# Designing a minibinder against a bacterial NadR/Ttd14 AAA domain protein

The target is a bacterial NadR/Ttd14 AAA domain-containing protein, possibly a single domain of it. Its binding site is mostly helical, with adjoining loop and strand residues.

Target sequence: MSVPSVVLHGPESTGKSTLAQRLAAHWGTVDVPEYGRTYCEAHGTDLTPEDLIAIMDGHVAARRAIEPRARGLLIQDTDPVMTAAWSMMLFGHRIAALDAFTEVGALYLLMDIDLPWIGDEVRMFPDAADQRRFYALCEAELVRRALPYVRISGDGEQRFARAVAAVDAAGLVAR

Starting sequence of the 74-residue binder: MKKRRKAFFLFILKNFPDYDPEEIVELVLRASPALLKDFEEFLDEYPDDIPPEQEKVREELKELFKEIKRKRRR

Predicted starting complex, target first:
């Protein structure tokens, strides 16, 4: 019996990791850190389709490891739905294994690119146009899969408040 | 050992610095019981891949695996 999960979704430099940790602390639960960052640190950023499948598999393994410690809900810093957006960004085509992923979250928080984020250690898109294109691909994956999501914008405090309100409005936290 | 498993073990070590060795083994077991043998191999045969700040945890994990193996022989 797994708890519902809330997934932070969207490009780097949008504060996902800091927000995920803060949301987990807010509800006294845990977050699943982004596996793809560690994968790229270990293997580089010149990725193949097989690397994206490995990233999906590693994320699933990480969630299984961490989820038993969750209390009421699980926070995830990305999931394989975003990995599918990466397949479109990098290769211009879908990967069947990523499309077949069905262990989706109960709510996605689409992190808007309306705010420069200082302190992000890995930057895949120094060009603002590429960041906007990837953001659009991230949103398209949510729409294509008919997944519930809320766009989260603003500065760090506004994003935290808006994320909490979105999760509360979705009814995912037991009263 | 497949290269993706090394990345996963590094992920576990890097993101749970305050966990004791038993908690770290539990994380690996929860991910998949089949990973335990590969995790032990990773700790023994790939010490240069492990960040220096985690060497104490590596040594404690190696001692834990020795204890697990001793108990299983009984």

Every structure and outcome here is computed rather than measured. Each variant carries binder substitutions and is compared with the template, the best design so far.

## The first helix

What does F8H do? Binder Phe8 packs against target Tyr35, Ala61 and Ala62, and its backbone hydrogen-bonds to Tyr35. The variant is far inferior by the score, with no reliable binding mode predicted. A smaller, more polar ring probably suits this nonpolar patch poorly.

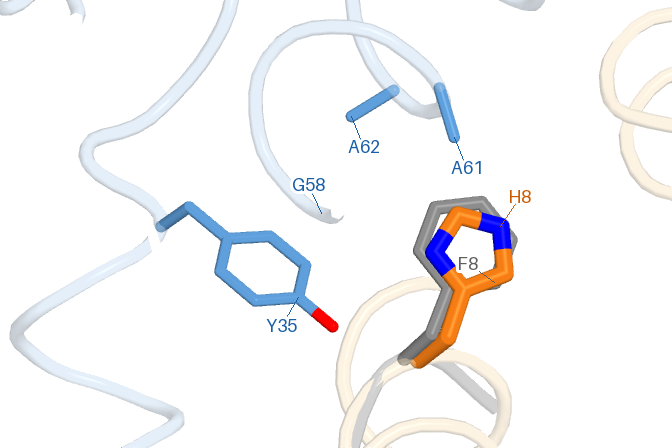
F8H beside target Tyr35, Gly58, Ala61 and Ala62, with the old side chain gray, the new one orange and target residues blue. In every panel, a dashed line is a polar contact in that particular model; the text follows the consensus of the predictions, so the two can differ.

How does R4A fare? Binder Arg4 rests on target Ala54, forms a salt bridge with Asp57 and hydrogen-bonds through its backbone to Tyr35. This variant is superior by the score and becomes the template. Ala4 keeps only the backbone bond, and binder Phe8 loses its own bond to Tyr35. The contacts do not explain the gain, though alanine's preference for helices may help.

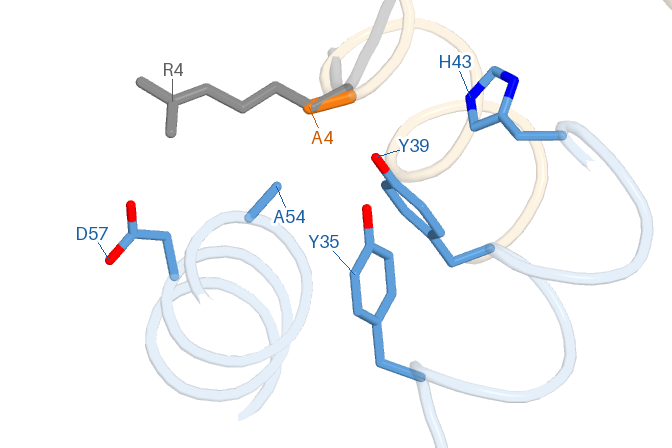
R4A with target Tyr35, Tyr39, His43, Ala54 and Asp57.

## Contacts across the site

What if A7M and A31M are combined? Binder Ala7 touches target Tyr39, while binder Ala31, in the second helix, touches target Ala61. By the score, the pair is far inferior, and the binder's placement becomes uncertain. Either methionine might crowd the interface, but their effects cannot be separated.

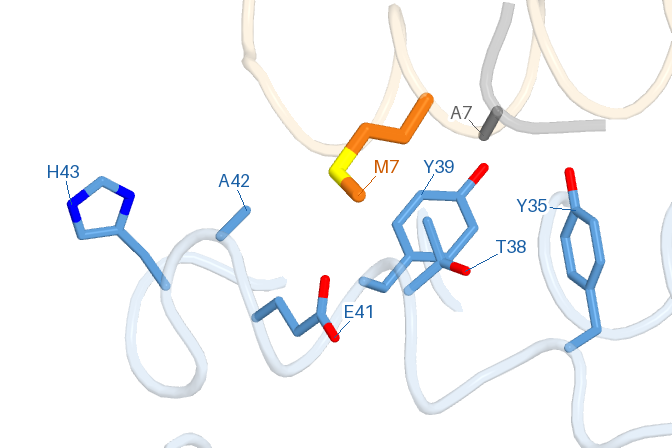
A7M with target Tyr35, Thr38, Tyr39, Glu41, Ala42 and His43.

What about A7G, which removes the binder methyl group lying against target Tyr39? The score puts it far below the template, and no dependable complex emerges. Glycine probably gives up packing and loosens the helix.

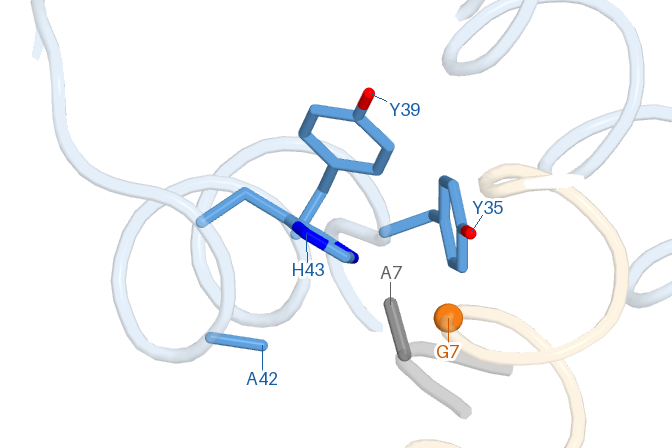
A7G with target Tyr35, Tyr39, Ala42 and His43.

Does L10N matter, given that binder Leu10 only grazes target Thr38 and Ala42? It proves far inferior by the score, leaving the docking unresolved. Such light contacts explain little; leucine may instead support the binder's helix or fold.

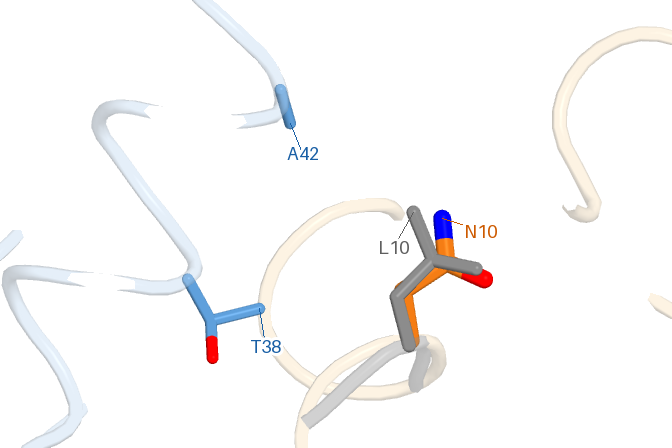
L10N with target Thr38 and Ala42.

How does A7L change things where binder Ala7 meets target Tyr39? The result is inferior by the score. Leu7 packs on Tyr39 and also reaches Ala42, but binder Lys3 loses its backbone hydrogen bond to target His43 and a salt bridge with Asp51. The added bulk may nudge the start of the helix out of place.

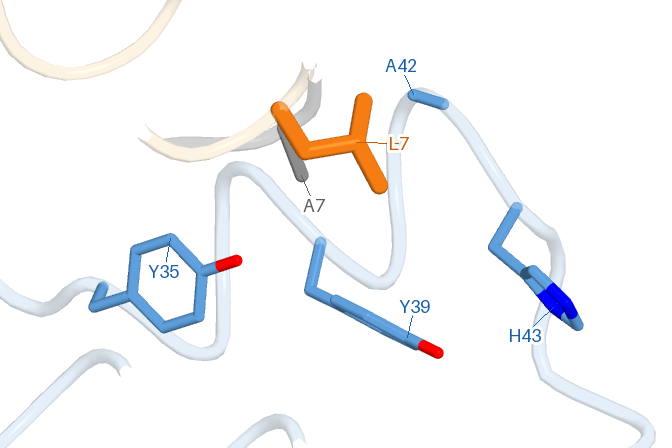
A7L with target Tyr35, Tyr39, Ala42 and His43.

What follows from F11I? Binder Phe11 lies against target Pro33, Tyr35, Thr38 and Ala62. The score ranks this variant far inferior, and the prediction settles on no convincing arrangement. Isoleucine is hydrophobic too, but its short, branched shape probably cannot span these residues as a ring does.

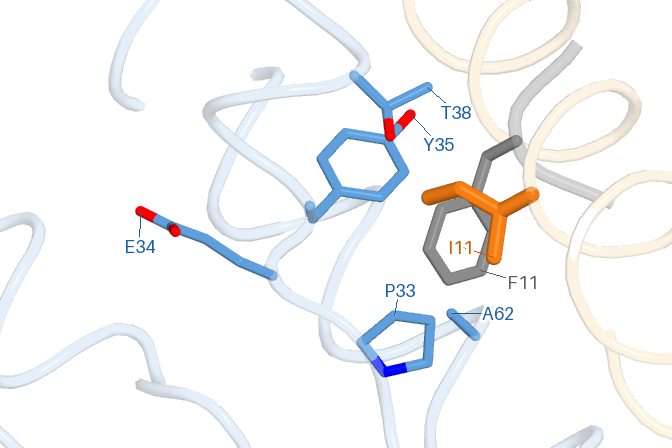
F11I with target Pro33, Glu34, Tyr35, Thr38 and Ala62.

## The binder's loop and flanking helices

What is the effect of F16I, at the binder loop residue that contacts target Ile66? It is far inferior by the score, without a trustworthy docked structure. The ring's reach may be needed to meet Ile66 or to shape the loop.

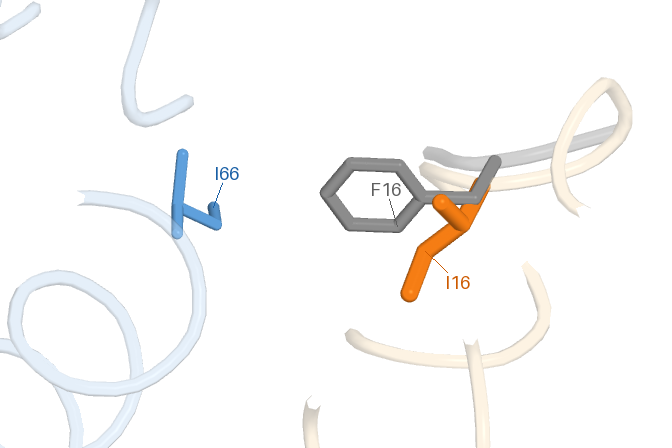
F16I with target Ile66.

How does A31W compare, replacing the binder alanine that sits against target Ala61? It falls far below the template by the score, and its position on the target is unclear. The two helices probably approach too closely here to admit tryptophan.

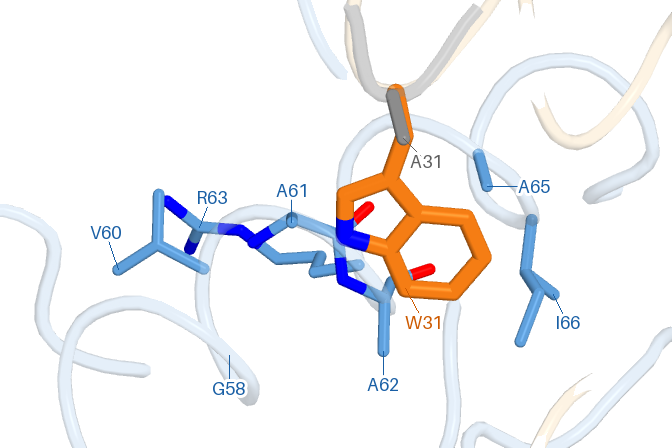
A31W, with the variant laid onto the template's pose, beside target Gly58, Val60, Ala61, Ala62, Arg63, Ala65 and Ile66.

What do N15A and E23I do together? Binder Asn15 touches target Pro33, and binder Glu23 forms a salt bridge with target Arg69. The combination is far inferior by the score and yields no credible complex. Lost packing or the lost charge pair could be responsible, but neither substitution is tested alone.

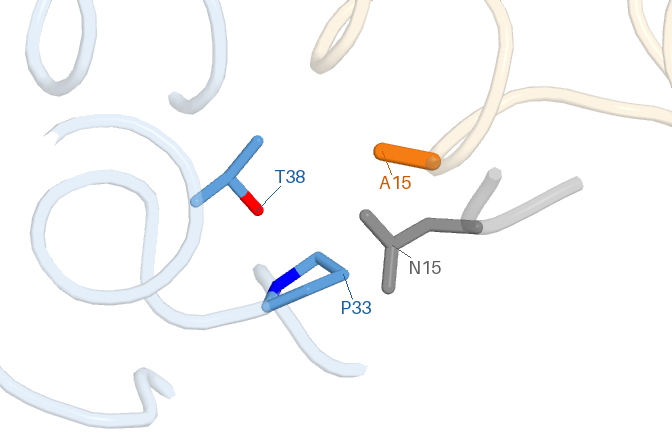
N15A with target Pro33 and Thr38.

Where does R30N lead? Binder Arg30 leans on target Ala65 and Pro68. The variant is far superior by the score and takes over as the template, retaining R4A. Asn30 keeps both contacts and adds a hydrogen bond to the Ala65 backbone, while binder Phe8 regains its backbone bond to target Tyr35. The short amide probably fixes the second helix more precisely than a flexible arginine can.

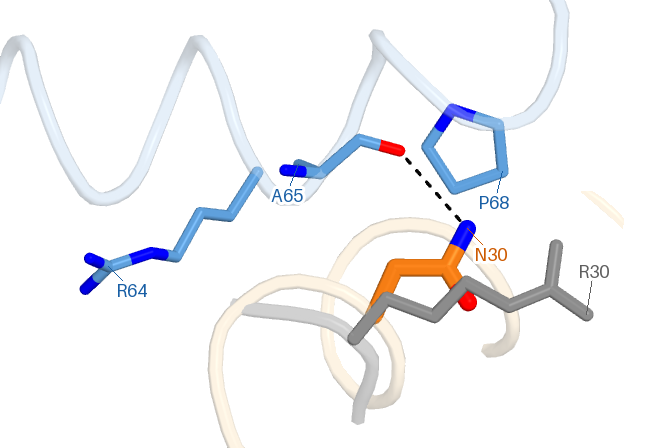
R30N with target Arg64, Ala65 and Pro68.

## The face of the first helix

How does A7G behave in this template, where binder Ala7 still touches target Tyr39? Again it is far inferior by the score, with no reliable placement. The methyl group's packing or helix support appears to matter in both backgrounds.

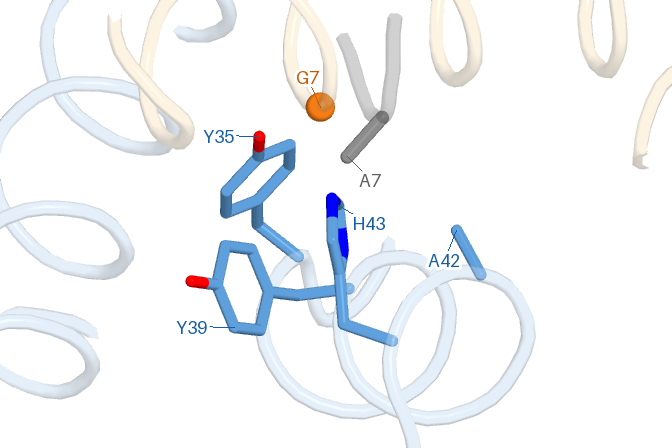
A7G with target Tyr35, Tyr39, Ala42 and His43.

What happens with F8Y? Binder Phe8 contacts target Tyr35, Ala61 and Ala62, with its backbone bonded to Tyr35. The score rates the variant far inferior. Tyr8 keeps the packing but trades that bond for one to the Ala61 backbone. Binder Asn30 loses contact with target Pro68, and binder Ala31 with target Ala65. Accommodating the hydroxyl may displace the second helix; as with histidine, a more polar ring seems unsuitable.

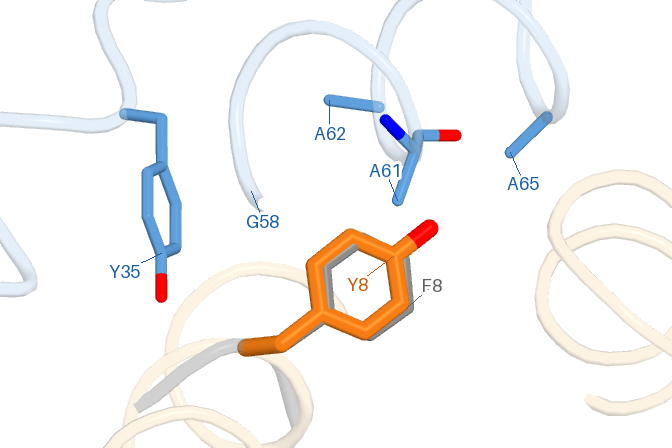
F8Y with target Tyr35, Gly58, Ala61, Ala62 and Ala65.

What does L10E bring, putting a charge where binder Leu10 brushes target Thr38 and Ala42? It is far inferior by the score, and no well-defined complex is predicted. Glutamate favors helices more than asparagine does, so the two results suggest that leucine's hydrophobicity is what counts, perhaps within the binder itself.

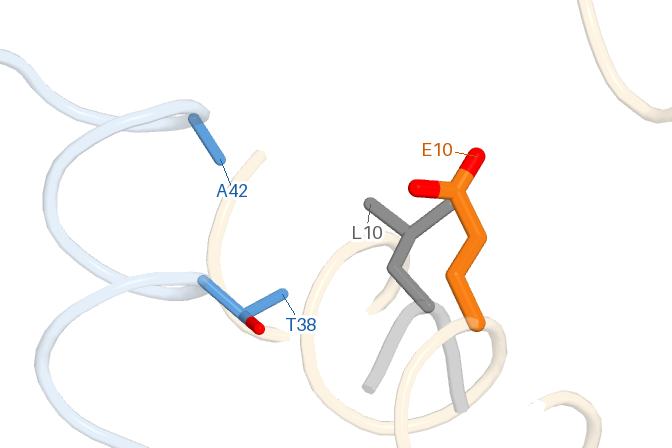
L10E with target Thr38 and Ala42.

How do F11W and F65L fare together? Binder Phe11 packs on target Pro33, Tyr35, Thr38 and Ala62, whereas binder Phe65, in the fourth helix, makes no lasting target contact. By the score this variant is superior, so it becomes the template.

Trp11 keeps those contacts, extends to target Val32 and Ile66, and hydrogen-bonds to the backbone of Pro33 and Glu34. Binder Leu65 makes no lasting contact either. Binder Lys3, Ala4 and Ala7 gain packing on target Tyr39, Ala54 and Tyr35, respectively. Meanwhile, binder Phe8 loses its packing and bond with Tyr35, and binder Glu23 its salt bridge with target Arg69. The broad indole and its NH donor plausibly explain the gain, but a contribution from F65L cannot be excluded.

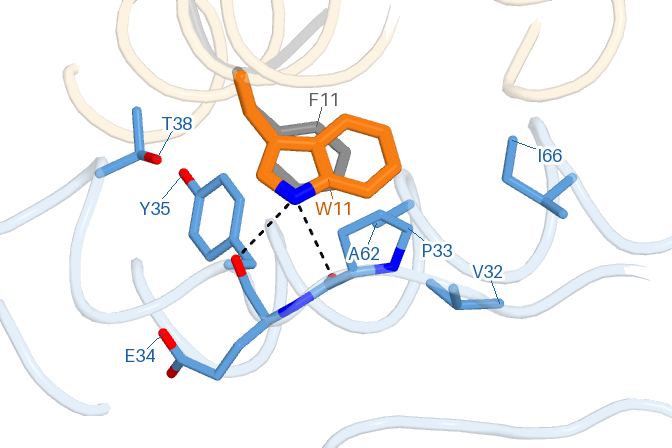
F11W with target Val32, Pro33, Glu34, Tyr35, Thr38, Ala62 and Ile66.

## The whole interface

The best design carries R4A, R30N, F11W and F65L. It is far superior to the starting design by the score, and its interface is predicted with confidence.

Final sequence: MKKARKAFFLWILKNFPDYDPEEIVELVLNASPALLKDFEEFLDEYPDDIPPEQEKVREELKELLKEIKRKRRR

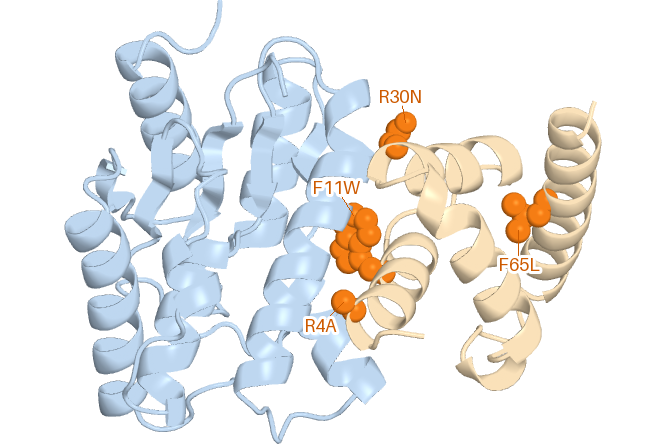
The final complex, with the target pale blue, the binder pale orange and side chains that differ from the start as orange spheres.

The predictions favor an aromatic center on the binder: Phe8 against target Ala61, Ala62 and Ala65, Phe16 against Pro33 and Ile66, and a large ring at position 11, with tryptophan, tested only alongside F65L, reaching the backbone of Pro33 and Glu34. Around it, they favor alanine at binder positions 4, 7 and 31, hydrophobic Leu10, and Asn30 bonding to the target's Ala65 backbone. Binder Lys3, Lys14 and Glu26 pair with target Asp51, Glu41 and Arg69, although these salt bridges are not tested individually.

The predictions disfavor polar rings at binder position 8, polar side chains at 10, isoleucine at 11 or 16, glycine or added bulk at 7, tryptophan at 31, and replacing Asn15 and Glu23 together with nonpolar residues.